Reading binder edits against a bacterial Nudix hydrolase domain-containing protein

The binder covers a glutamate-rich surface of its target, a bacterial Nudix hydrolase domain-containing protein. The patch includes a helix bearing a phenylalanine among charged side chains, along with neighbouring loops that mix acidic and nonpolar residues.

Target sequence: MSGHAQKPFGVSVLVFIKDDQDRFLMLKRTRAPNFNCWTPLGGKVEIDEGESPHDCAVREVFEEAGMTIGTNDLHLFGMISEKNYEGEKHWLMFLFECKKTIDFHPEVMEEGHFDFFSRAEIDDLPDEELPETDRQGLWASYDKYHTRFVALKADCDPKKKLEIIVEESF

The starting design is a 68-residue minibinder that meets this surface mainly through its first and second helices.

Starting sequence: MSFAQFARIGNHFREILASEKVSLKRGKKAYRRMTFLIDRNAGVKDPDFKRMRRRMKKAAANFEKRLQ

This is the structural model for those sequences.
């Protein structure tokens, strides 16, 4: 059997949070993946702790944005299997819409700083500040499925043209 | 940032760092987030903020001993 090492696989969440003006809370990231890009809030599931994606979403929203929510404030609207993201690792991502609005501007955190964008402003972001997978897949999926459910797979190998496939929706 | 919010987040990180049951990886992330929060608010003169920063710094120092 070859000694070929297995590429790392992570589990993470993204949480879509809006203010009372229908603008999305976005984080300008200071590290990979998606360095220097605006993304929704999110983070890695604590796999060693047996953390569920819902619990992870609650924890990360509190730790990053200082916003207190419960699992009943979340709607799971999707999951994405991302192969070879940035050539580094695979991701299984869970996508949540938060039903609770945020009414304050979160403080800068070690992971980046926050701002609010209307849906149209997100489309207008320069390519250098919005991940290709987010422009081509994530936001289109949010628009169509945020009150429903979608399962996607994406080949994110930077050596290939990005391919995103809807595997299932409800 | 209000003091109430600063204290809630700060206490959350202090609890993580005090726990010997939390993995080292999770503890290191909490440590980085808490030390950033301390530095970000270092100039706030309010006595309540000063007391809270002192507690957070103590938790950070205690956690640093575990890294040795």
């Amino acid at each position: 059997m070859s000694g070929h090492a297995q590429k790392p696989f992570g589990v993470s969440v993204l949480v879509f949070i809006k203010d009372d003006q229908d603008r999305f809370l976005m984080l300008k990231r200071t590290r990979a993946p998606n360095f220097n890009c605006w993304t929704p809030l999110g983070g890695k599931v604590e796999i060693d702790e047996g953390e569920s994606p819902h619990d992870c979403a609650v924890r990360e929203v509190f730790e990053e944005a200082g916003m207190t929510i419960g699992t009943n404030d979340l709607h799971l609207f999707g999951m994405i299997s991302e192969k070879n993201y940035e050539g580094e690792k695979h991701w299984l991502m869970f996508l949540f819409e938060c039903k609770k609005t945020i009414d304050f501007h979160p403080e800068v955190m070690e992971e980046g700083h926050f701002d609010f964008f209307s849906r149209a402003e997100i489309d207008d972001l320069p390519d250098e500040e919005l991940p290709e997978t987010d422009r081509q897949g994530l936001w289109a999926s949010y628009d169509k499925y945020h009150t429903r459910f979608v399962a996607l797979k994406a080949d994110c190998d930077p050596k290939k043209k990005l391919e995103i496939i809807v595997e299932e929706s409800f | 940032m209000s003091f109430a919010q600063f204290a809630r987040i700060g206490n959350h990180f202090r609890e993580i760092l005090a726990s010997e049951k939390v993995s080292l990886k999770r503890g290191k992330k909490a440590y980085r987030r808490m030390t950033f929060l301390i530095d970000r608010n270092a100039g706030v003169k309010d006595p309540d903020f000063k007391r809270m920063r002192r507690r957070m710094k103590k938790a950070a120092a205690n956690f640093e001993k575990r890294l040795q």

Every verdict on binding here comes from a prediction, and the structures too are computed rather than measured. Each variant is made from the best design so far, called the reference, and compared with it. At first, the reference is the starting design.

Is the interaction with the target likely to be reinforced by p.Ile9Asp?

Result: No, likely undermined, and severely. In the reference, Ile9 on the binder's first helix rests against target Phe62 and Gly66. With aspartate, the binder cannot be placed reliably. A plausible reason is that a nonpolar contact gives way to a negative charge beside an already acidic surface.

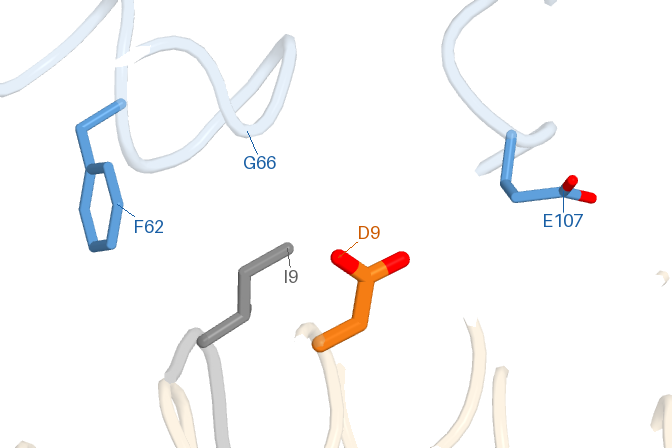
The p.Ile9Asp edit, with the old side chain in gray, the new one in orange, and target Phe62, Gly66 and Glu107 in blue. Here and below, any dashes link polar atoms that lie close in one sampled model; some don't hold up in repeat predictions, and the text doesn't count them.

Is the p.His12Tyr variant predicted to bind the target more tightly than the reference does?

Result: No, about as tightly. His12, on the binder's first helix, lies against target Phe62 and Glu63 and hydrogen-bonds to Glu63. Tyrosine does the same, suggesting that one polar ring can replace another here. Binder Ile9 loses touch with target Gly66, and the edit is not kept.

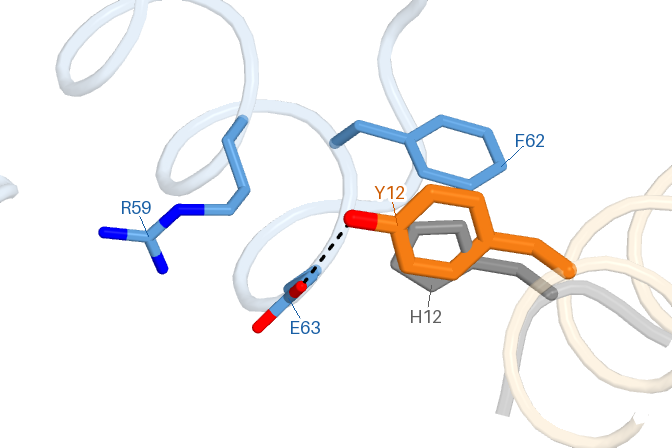
The p.His12Tyr edit beside target Arg59, Phe62 and Glu63.

Judge the p.Arg40Met variant: does predicted binding to the target drop?

Result: No, it holds steady. Arg40, on the binder's second helix, leans on target Val108, and so does methionine, while binder Arg32 settles against target Glu110. The valine contact probably needs only the nonpolar stretch of the side chain. The reference stays.

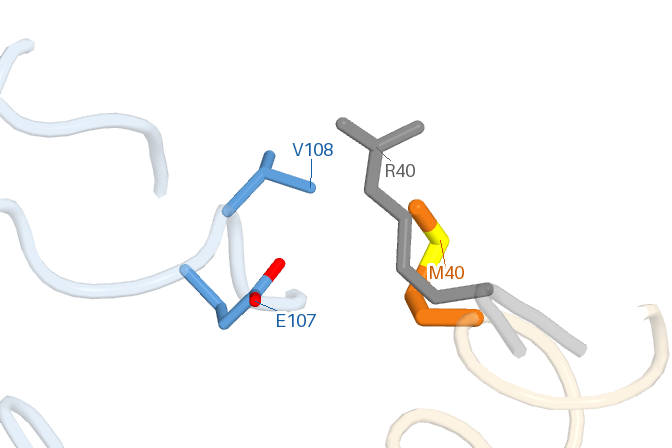
The p.Arg40Met edit with target Glu107 and Val108.

If p.Phe36Pro were made, would you expect a stronger or weaker binder?

Result: Weaker, by prediction. Phe36, on the binder's second helix, covers Val108, Met109 and Glu110 in a target loop. The proline variant yields no trustworthy arrangement of the complex. Proline removes the aromatic ring and tends to disrupt helices, and either effect could be responsible.

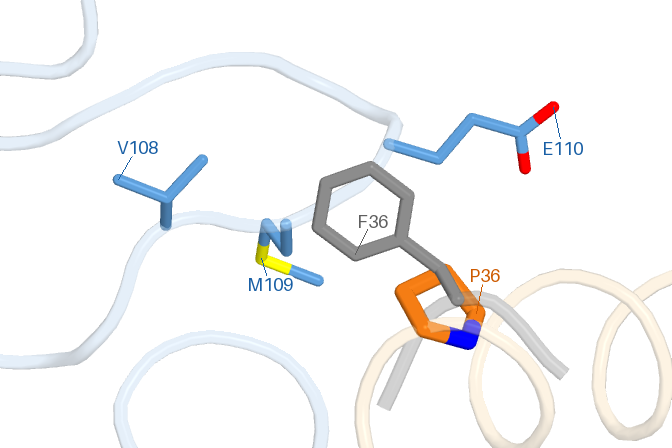
The p.Phe36Pro edit near target Val108, Met109 and Glu110.

Suppose p.His12Lys is swapped in. Would that be an upgrade for modelled binding?

Result: No, a large downgrade. Binder His12 fits against target Phe62 and Glu63, whereas lysine leaves the binder's position uncertain. A positive charge might seem suited to the glutamate, but a flexible chain apparently cannot replace a hydrogen-bonding ring.

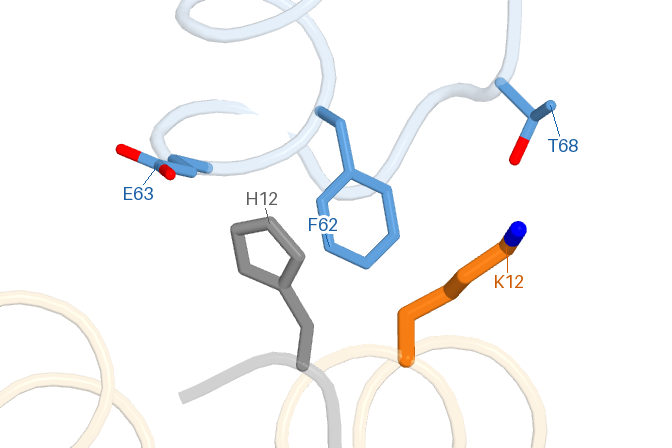
The p.His12Lys edit with target Phe62, Glu63 and Thr68.

Is p.Arg32Lys likely to reinforce the interaction with the target?

Result: No, it is likely left as is. Arg32, on the binder's second helix, forms a salt bridge with target Glu110 but sits near the like charge of target Arg31. Lysine keeps that unfavorable neighbour and loses the bridge, while binder Arg26 gains contact with target Arg59. The bridge seems to add little, and the reference is unchanged.

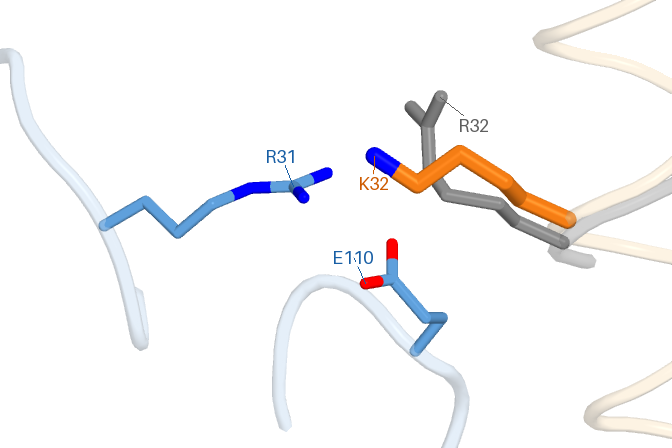
The p.Arg32Lys edit beside target Arg31 and Glu110.

Is the p.Val22Glu variant expected to bind more tightly than the reference?

Result: No, less tightly. Val22, in a binder loop, only grazes target Glu49, and glutamate makes no lasting contact with the target. So small a change in contacts explains little, though repulsion from Glu49 may contribute.

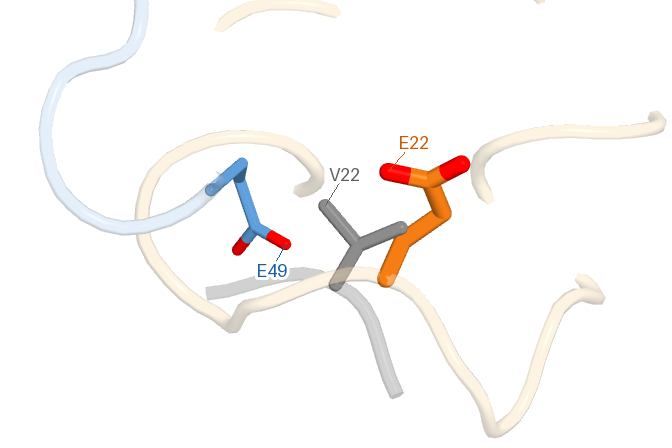
The p.Val22Glu edit near target Glu49.

Judge the p.Met1His variant: does computed binding drop?

Result: No, it stays level. The binder's first residue lies against target Glu107 and hydrogen-bonds to it through the backbone with either side chain, which may explain the tolerance. Elsewhere, binder Arg40 gains contact with target Glu107 and a hydrogen bond to the backbone of target Val108, while binder Ile9 parts from target Gly66. The edit is set aside.

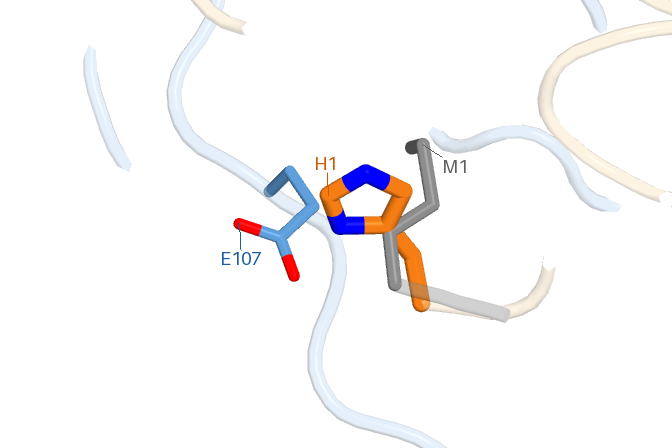
The p.Met1His edit with target Glu107.

If p.Arg26Thr were made, would you predict a stronger or weaker binder?

Result: Neither; the prediction is comparable to before. Arg26, on the binder's second helix, touches target Glu46 and forms a salt bridge with target Glu63, close to the positive charge of target Arg59. Threonine instead hydrogen-bonds to target Glu46 and Glu49 and nestles against the latter. These bonds and reduced repulsion may offset the lost bridge. The reference keeps arginine.

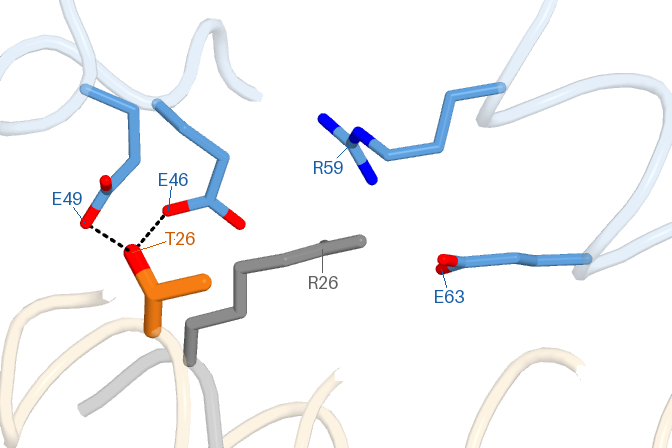
The p.Arg26Thr edit among target Glu46, Glu49, Arg59 and Glu63.

Suppose the binder carries p.Lys21Val. Would that be a predicted upgrade for binding?

Result: No, more of a wash. Lys21, in a binder loop, has no persistent partner on the target, and valine merely brushes target Glu49. Binder Ile9 loses its contact with target Gly66. Position 21 appears peripheral, and the edit is not retained.

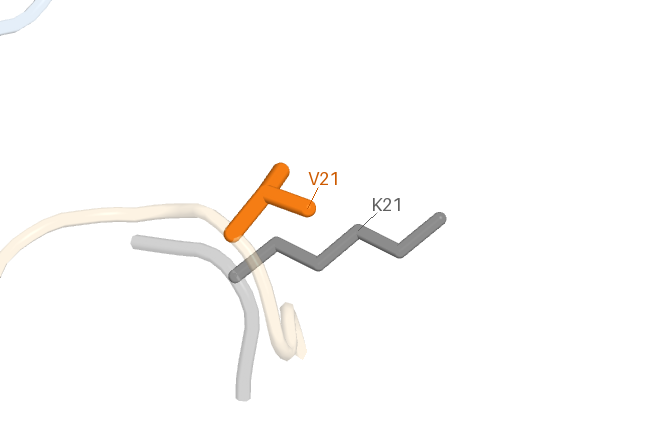
The p.Lys21Val edit, with no target residue near enough to be drawn.

Is the interaction likely to be reinforced by p.His12Met?

Result: No, likely undermined by a wide margin. Binder His12 offers a ring to target Phe62 and a hydrogen bond to target Glu63. Methionine can supply neither, and no dependable bound structure emerges. Together with the tyrosine and lysine variants, this suggests that the site wants a ring able to donate a hydrogen bond.

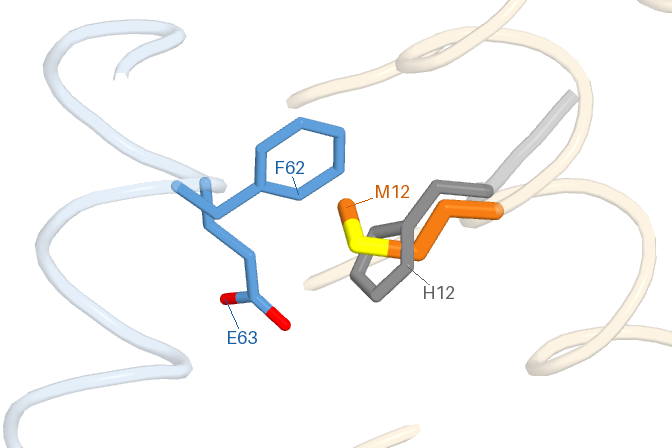
The p.His12Met edit beside target Phe62, Glu63 and Thr68.

Does the p.Ile9Asn variant, as modelled, bind more tightly than the reference?

Result: No, less tightly. Where binder Ile9 sits against target Phe62 and Gly66, asparagine makes only glancing contact with those residues and target Glu63. A short polar side chain seems to fill the space poorly. The predicted loss is smaller than with aspartate, perhaps because asparagine is uncharged.

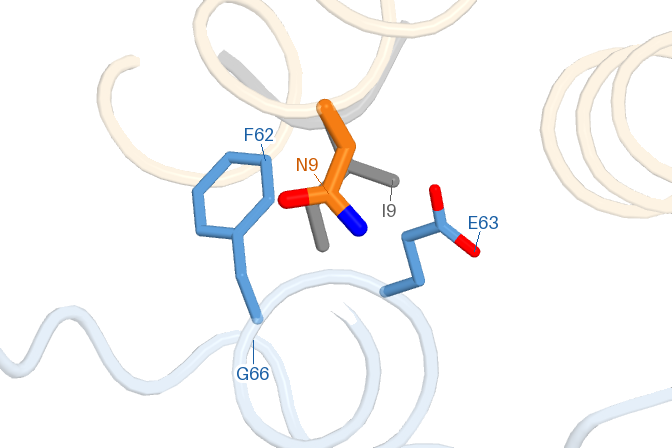
The p.Ile9Asn edit with target Phe62, Glu63 and Gly66.

Judge the p.Phe13Asn variant: is binding expected to drop?

Result: Yes, it drops steeply. Phe13, on the binder's first helix, presses against target Glu63, and with asparagine the complex cannot be modelled with confidence. The ring may cover the glutamate's nonpolar stem or support the binder's own fold; that contact alone hardly explains so large a loss.

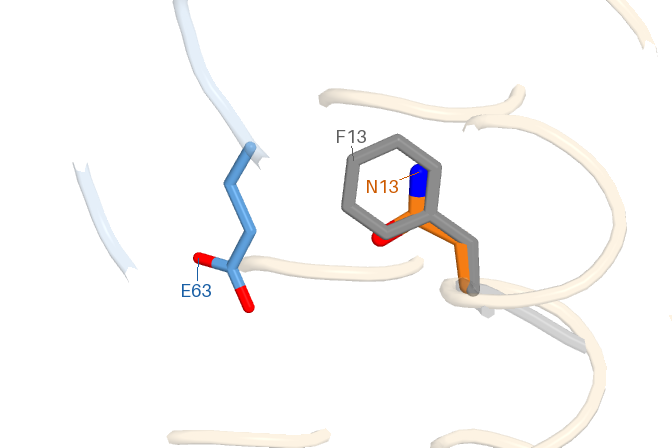
The p.Phe13Asn edit near target Glu63.

If p.Ile9Tyr were made, would you expect the binder to be stronger or weaker?

Result: Stronger, by prediction. Like isoleucine, binder Tyr9 contacts target Phe62 and Gly66, but it also hydrogen-bonds to their backbones and reaches target Glu63 and Met109. Binder Arg26 gains contact with target Arg59, and binder Leu37 with target Met109. The ring probably fills more of the space while its hydroxyl anchors it. This variant becomes the reference.

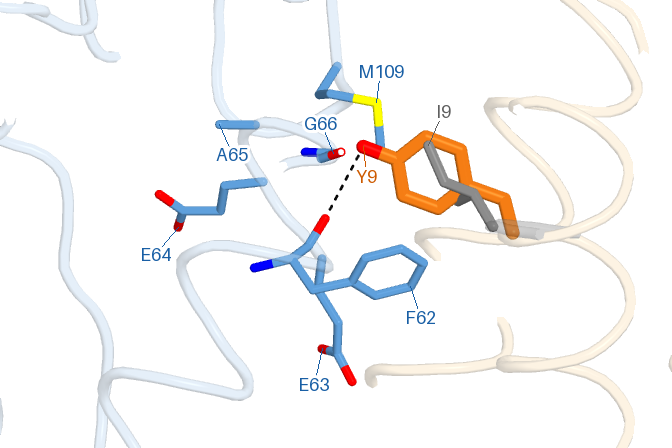
The p.Ile9Tyr edit among target Phe62, Glu63, Glu64, Ala65, Gly66 and Met109.

Suppose p.Arg26Asn is swapped in. Would predicted binding get an upgrade?

Result: No, a downgrade. Binder Arg26 now stretches along target Glu46, Glu49 and Arg59 and forms a salt bridge with target Glu63. Asparagine touches Glu46 and hydrogen-bonds to Glu49, but loses the bridge. It may compensate less well than threonine, which also hydrogen-bonds to Glu46, although these edits are made on different references.

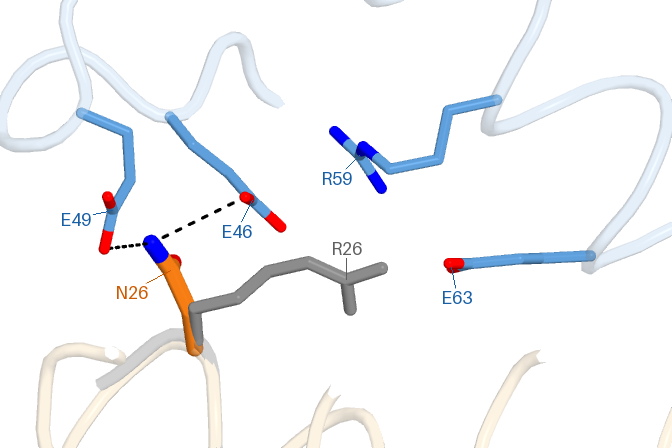
The p.Arg26Asn edit with target Glu46, Glu49, Arg59 and Glu63.

Is p.Arg32Asn likely to reinforce the interaction?

Result: No, it is likely left much as it is. Binder Arg32 lies against target Glu110 in a salt bridge, whereas asparagine scarcely reaches it. Binder Arg33 also loses its close fit against target Glu111. Repulsion from target Arg31 is removed and, as with lysine, the bridge looks dispensable. The reference stands.

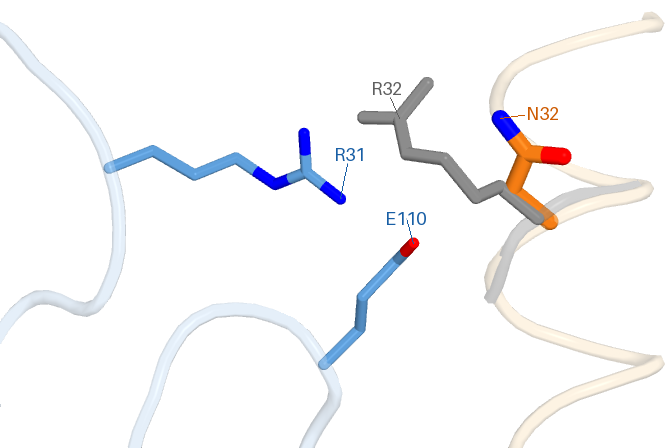
The p.Arg32Asn edit beside target Arg31 and Glu110.

Is the p.Lys25Ser variant predicted to bind more tightly than the reference does?

Result: Yes, more tightly. Lys25, on the binder's second helix, makes no stable contact with the target, while serine hydrogen-bonds to target Glu46. A short side chain probably holds its hydroxyl in place more readily than a mobile lysine holds its charge. The edit is carried forward.

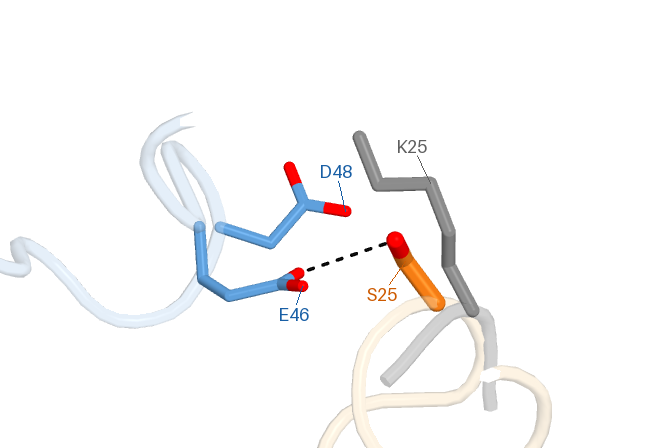
The p.Lys25Ser edit near target Glu46 and Asp48.

The best design overall combines p.Ile9Tyr and p.Lys25Ser, and its predicted binding is far better than that of the start, with a confidently modelled interface.

Final sequence: MSFAQFARYGNHFREILASEKVSLSRGKKAYRRMTFLIDRNAGVKDPDFKRMRRRMKKAAANFEKRLQ

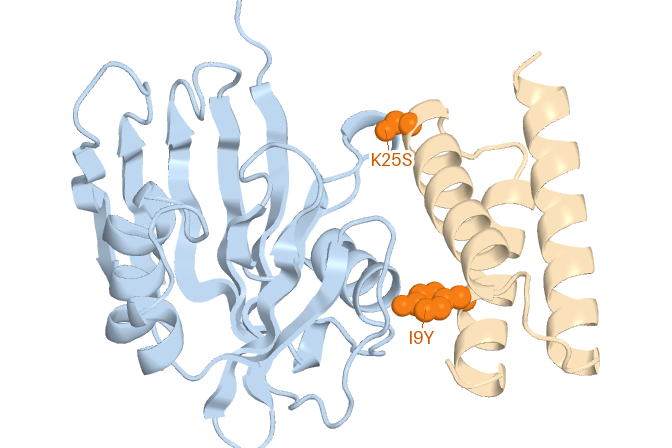
The whole final complex, with the target in pale blue, the binder in pale orange, and the changed side chains, binder Tyr9 and Ser25, as orange spheres.

What does this target want from a binder? The predictions favor aromatic side chains on the binder's first helix, facing target Phe62, Glu63 and Gly66: tyrosine at position 9, a hydrogen-bonding ring such as histidine or tyrosine at 12, and phenylalanine at 13. On the second helix they favor serine at 25, bonded to target Glu46, and keeping Phe36 over the target loop around Met109. Arginine suits binder position 26, with threonine comparable in the starting design. Binder Lys29 and Arg33 form salt bridges with target glutamates, but no variant tests their importance. Binder positions 1, 21, 32 and 40 tolerate the replacements tried.

The predictions disfavor short polar side chains at binder positions 9 and 13, flexible chains without a ring at 12, asparagine at 26, proline at 36, and negative charge at 9 or 22. Even on this acidic surface, they favor close fit and well-placed hydrogen bonds over positive charge alone.